Designing a minibinder against a pyridoxamine 5'-phosphate oxidase family protein

The target is a pyridoxamine 5'-phosphate oxidase family protein, possibly a single domain of it, with this sequence: MLTDPRGLRELTADEALRRLGGVPVGRIVFTSNALPTIRPVNHRLVDGAVVLRCHGGAAVLGAVGQVVAYEADEIDLASRLAWSVIATGIAGEVSDPDELAQLERLVEPWLAHDMTHTIRIRPQLVTGFEVIAADQPTDARHPPPMGESMLAQPG

The site lies mostly on beta strands, where nonpolar side chains sit among polar and charged ones. The binder has 67 residues and meets this surface with two helices. It starts as: MKEEIIKEIKELIQMLKLYSPAYGKRFKEELEKGDEDFAEFFLEIAIRETEKILELIKEEFKKYLKS

All structures and outcomes here are computed, and none has been confirmed by experiment. Each mutant carries one or more swaps in the binder and is compared with the incumbent, the best design so far.

E49N is predicted to weaken binding greatly. Glu49, on helix 2, hydrogen bonds to target Thr127 and lies against target Phe129. With asparagine the binder has no reliable placement, perhaps because the shorter, neutral side chain cannot make the same contacts.

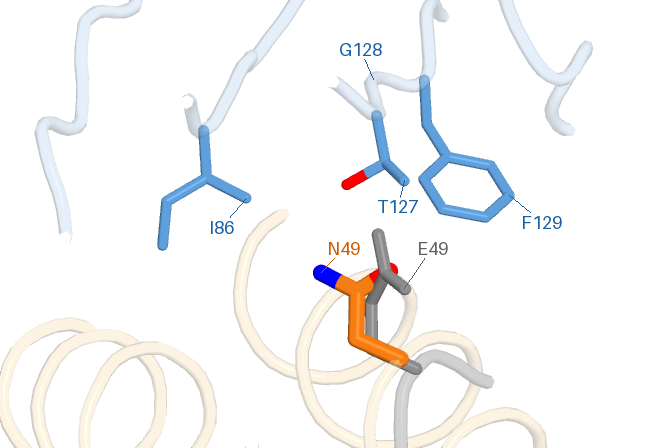
E49N laid onto the earlier pose, with the old side chain gray, the new one orange and target Ile86, Thr127 and Phe129 blue. Here and below, any dashes link polar atoms that lie close in one sampled model; only those that persist from model to model count as bonds in the text.

K25L with R26W, on helix 1, is also predicted to weaken binding sharply. Lys25 touches target Ile38, while Arg26 forms a salt bridge with target Asp73 despite the like charge of target Arg27 nearby. The mutant cannot be placed with confidence. Losing the bridge may contribute, but neither swap is tested alone.

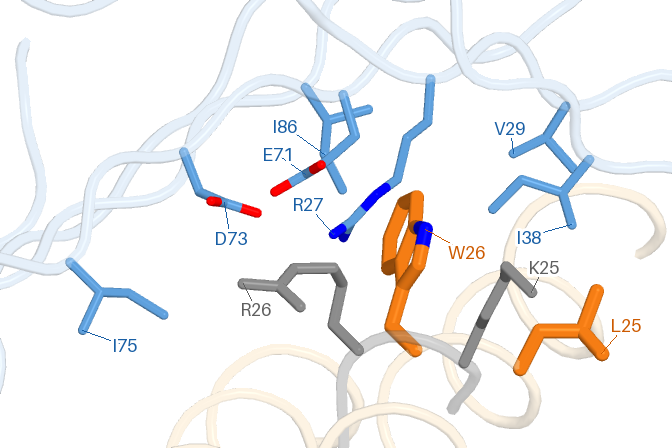
K25L and R26W near target Arg27, Ile38 and Asp73.

Q14M is predicted to weaken binding. Gln14, on helix 1, only grazes target Thr31, and methionine finds no lasting partner, so the contacts do little to explain the loss.

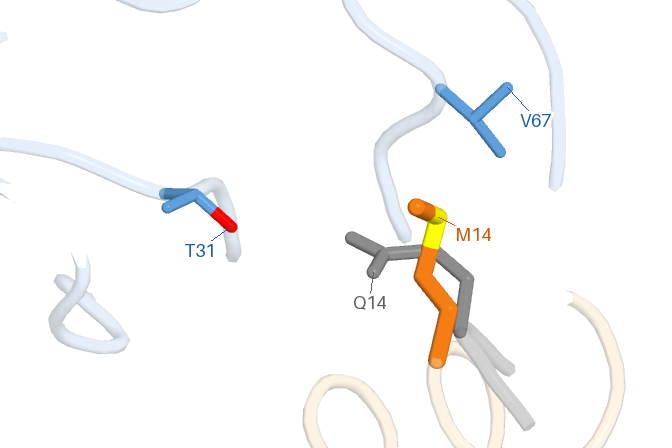
Q14M beside target Thr31 and Val67.

Together, Q14S, R26K and F41Y are predicted to weaken binding greatly. Phe41, on helix 2, nestles among target Leu8, Ala82, Trp83, Ser84 and Val131, where an added hydroxyl may be hard to bury. No dependable pose emerges, though altering the binder's Gln14 or its salt-bridging Arg26 could also be responsible.

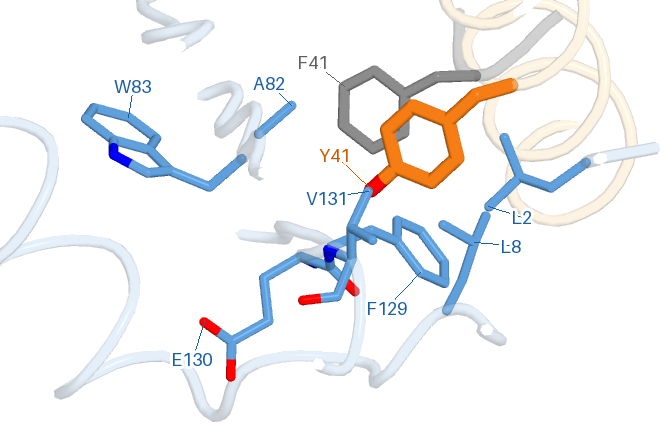
F41Y laid onto the earlier pose, among target Leu8, Ala82, Trp83 and Val131.

For F38K, the prediction is much weaker binding. Phe38, on helix 2, rests against target Ile75, Leu77, Arg80 and Ala82. Lysine leaves the pose uncertain, plausibly because it brings a positive charge to a largely nonpolar patch beside an arginine.

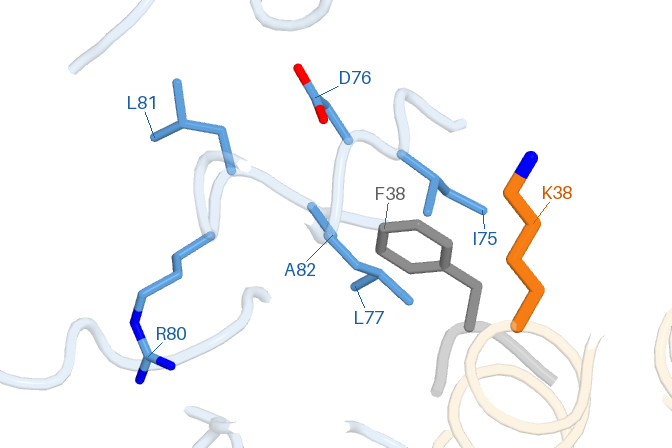
F38K among target Ile75, Leu77, Arg80 and Ala82.

Combining L18W, Y19F and D37W is predicted to weaken binding severely. On helix 1, Leu18 fits against target Val29, Val67, Val68 and Ala69, and Tyr19 hydrogen bonds to target Thr88. On helix 2, Asp37 pairs with target Arg80. The mutant has no convincing placement, which could reflect crowding by tryptophan, the loss of those polar links, or both.

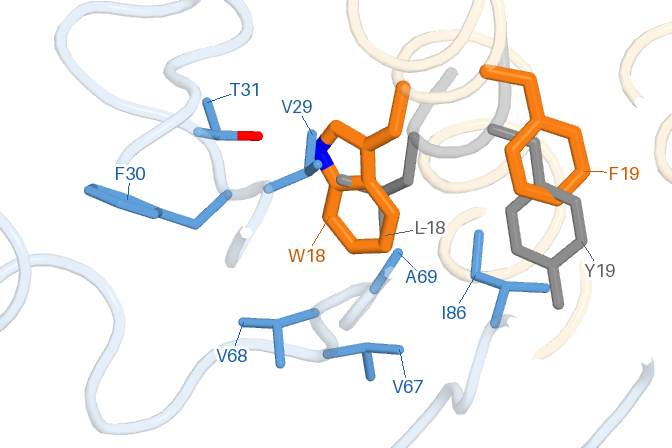
L18W and Y19F near target Val29, Val67, Ala69 and Ile86.

P21A is predicted to strengthen binding, and this mutant becomes the incumbent. Alanine touches target Pro36 just as proline does. Elsewhere, binder Tyr23 gains contact with target Glu71 and a hydrogen bond to target Ser84, and binder Asp35 pairs with target Arg80. Binder Leu18 and Phe38 lose target Val67 and Leu77, respectively. Proline lacks the backbone NH that helices use for hydrogen bonding, so replacing it may let helix 1 settle better.

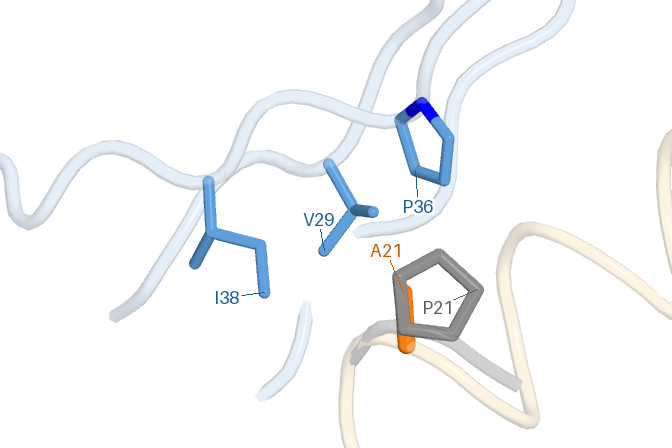
P21A beside target Val29, Pro36 and Ile38.

E11Y is predicted to weaken binding greatly. Glu11, on helix 1, has no stable target contact, whereas tyrosine reaches target Val67. The binder shifts, and although its Phe38 regains target Leu77, its Asp35 parts from target Arg80 and its Phe41 from target Phe129. Making room for the ring appears to cost more than it gains.

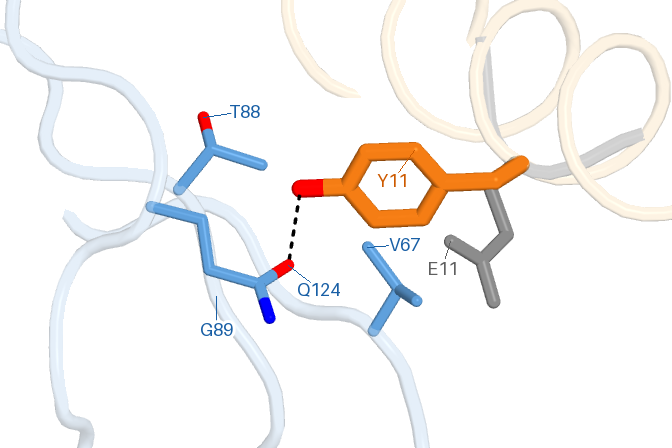
E11Y near target Val67, Thr88 and Gln124, with the old binder laid onto the new pose.

A22Y with K25F is predicted to strengthen binding, and both swaps are carried forward. Ala22, on helix 1, scarcely reaches the target. Tyrosine there lies against target Arg27, Val29, Ile38 and Glu71 and hydrogen bonds to that glutamate, while binder Phe25 keeps the contact with target Ile38. Among other adjustments, binder Arg26 gains a salt bridge to target Glu71. Filling the space at position 22 is a likely explanation, but the two swaps cannot be credited separately.

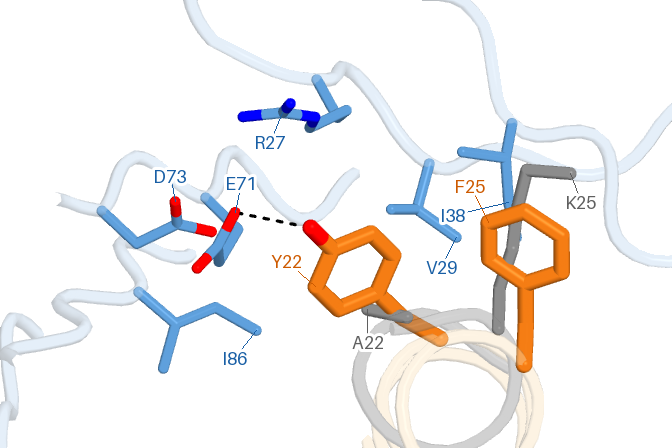
A22Y and K25F near target Arg27, Val29, Ile38 and Glu71.

F42S is predicted to weaken binding sharply. Phe42, on helix 2, leans on target Ile75, and with serine the binder cannot be reliably positioned. A small polar side chain probably leaves that nonpolar surface uncovered.

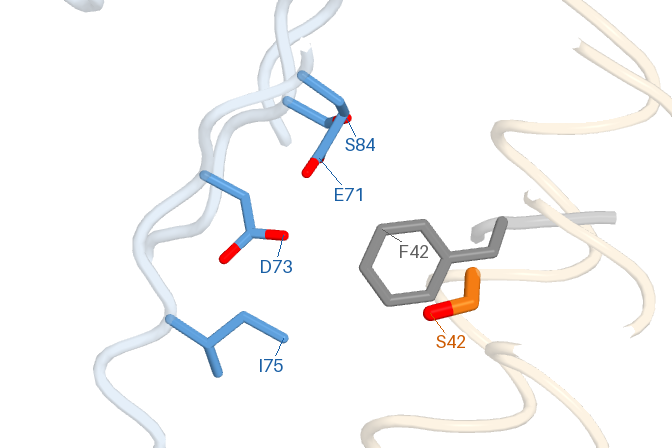
F42S near target Asp73, Ile75 and Ser84.

Pairing K17M with F42S likewise gives much weaker predicted binding. Lys17, on helix 1, touches target Pro36 in the incumbent, but the mutant's pose is too uncertain to read. Since F42S alone produces a large loss, little can be inferred about methionine.

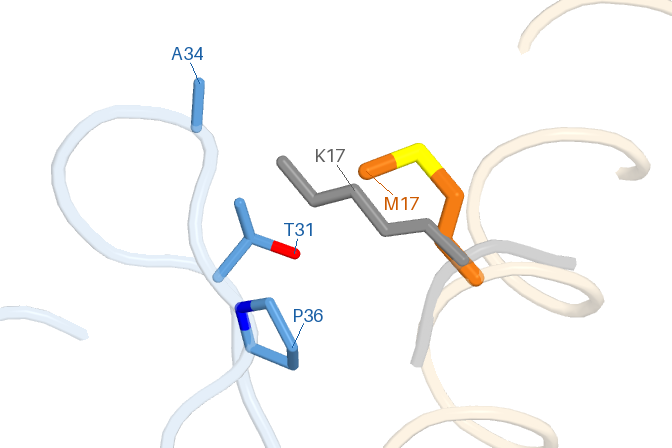
K17M beside target Thr31, Ala34 and Pro36.

Q14V, Y19F and Y22N together are predicted to weaken binding greatly. In the incumbent, Gln14 hydrogen bonds to target Thr31 and the backbone of target Val67, and the two tyrosines bond to target Thr88 and Glu71. The mutant sits differently, with its Val14 at target Leu77, its Phe19 near target Arg27 and Asp73, and its Asn22 bonded to target Ser84. Removing several polar anchors at once may free helix 1 to move.

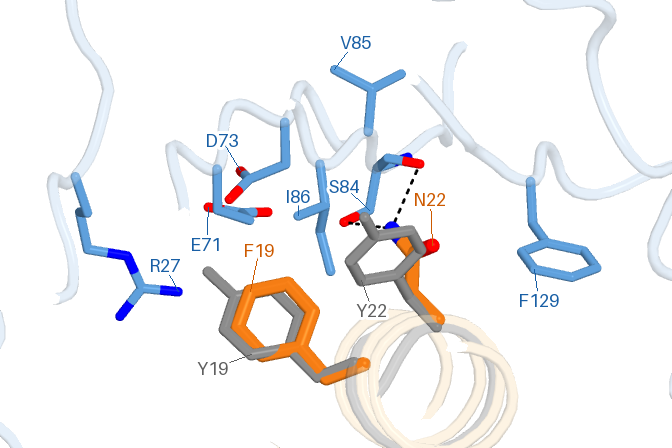
Y22N and Y19F near target Arg27, Glu71, Ser84 and Ile86, with the old binder laid onto the new pose.

Y19K with F42I is predicted to weaken binding by a wide margin. Binder Lys19 keeps target Ile86, but loses target Ala69 and hydrogen bonds to target Thr127 in place of Thr88. Binder Ile42 makes no lasting target contact. The loss at target Ile75 fits the F42S result, although the new charge could also be costly.

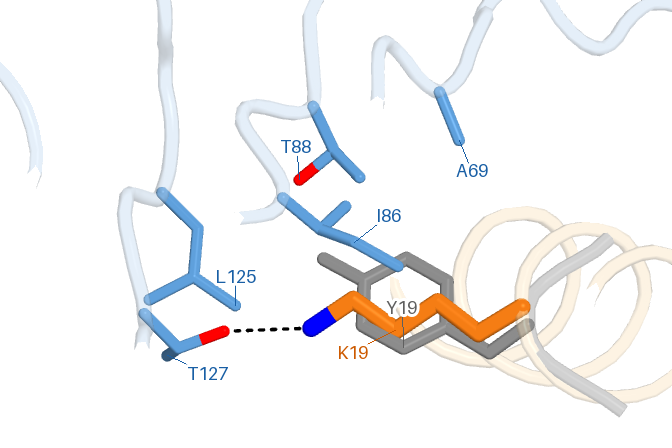
Y19K among target Ala69, Ile86, Thr88 and Thr127.

E30F leaves predicted binding about the same and is not kept. Glu30, on helix 1, just brushes target Ile75, and phenylalanine makes fuller contact. This may add little because binder Phe38 and Phe42 already cover that residue.

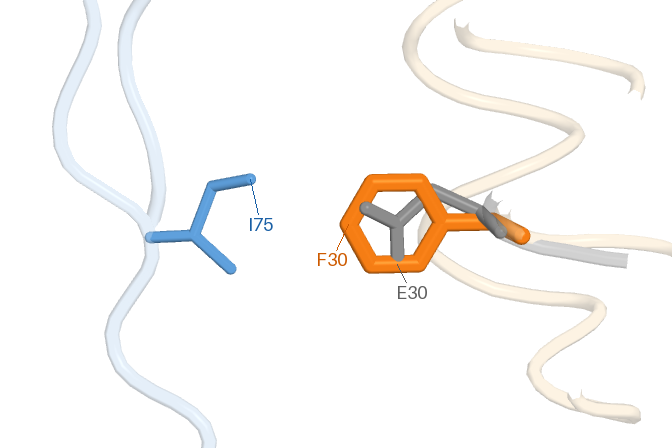
E30F beside target Ile75.

The combination of E11D, Y19T and I45V is predicted to strengthen binding and becomes the incumbent. Binder Asp11, Thr19 and Val45 retain the previous incumbent's contacts with target Val67, Ile86 and Phe129, respectively, although position 19 gives up target Ala69 and the hydrogen bond to target Thr88. Binder Met15 gains target Val67 and Gln124, and binder Glu49 gains target Ile86. The smaller side chains may let their neighbors move closer, but no single swap is isolated.

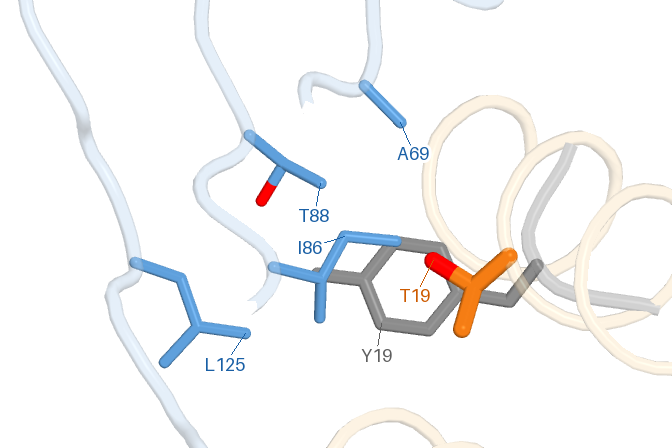
Y19T among target Ala69, Ile86, Thr88 and Leu125.

With D37E and K62E, predicted binding is essentially unchanged, so the incumbent stays. On helix 2, Glu37 preserves the salt bridge to target Arg80, while position 62 has no steady target contact before or after. Binder Asp35 loses its own bridge to that arginine and binder Lys52 gains target Phe129, changes that may offset each other.

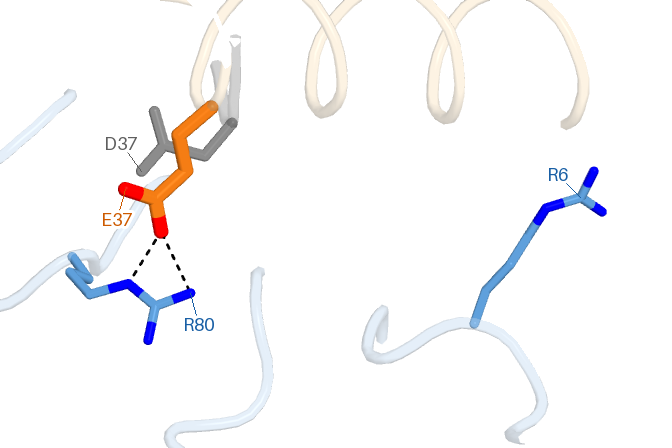
D37E near target Arg6 and Arg80.

The best design overall carries E11D, Y19T, P21A, A22Y, K25F and I45V, and is predicted to bind far more strongly than the start, with a confidently modelled interface. Its sequence is: MKEEIIKEIKDLIQMLKLTSAYYGFRFKEELEKGDEDFAEFFLEVAIRETEKILELIKEEFKKYLKS

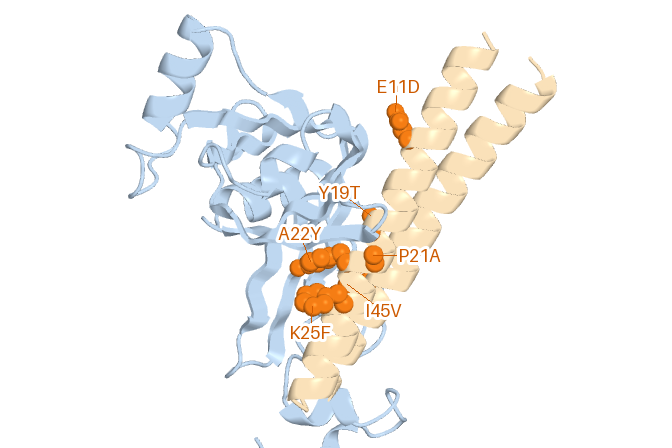
The final complex, with the target pale blue, the binder pale orange and the side chains that differ from the start as orange spheres.

The predictions favor a binder that covers the target's strands with nonpolar side chains and meets their polar groups with matching partners. On helix 2, that means phenylalanines at 38 and 42 around target Ile75, and glutamate at 49 reaching target Thr127, each supported by a single swap. Binder Phe41 lies against target Trp83 and its neighbors, and either acidic residue at 37 can pair with target Arg80.

On helix 1, the predictions favor alanine over proline at 21. With less certainty about each residue, they also favor glutamine at 14, leucine at 18, tyrosine at 22 together with phenylalanine at 25 over target Ile38, and arginine at 26 facing target Glu71 and Asp73. Threonine serves at 19 alongside Asp11 and Val45, so the hydrogen bond to target Thr88 appears dispensable. They disfavor lysine at 38, serine at 42, asparagine at 49 and methionine at 14, as well as a bulky ring at 11 that gains a contact but shifts the binder.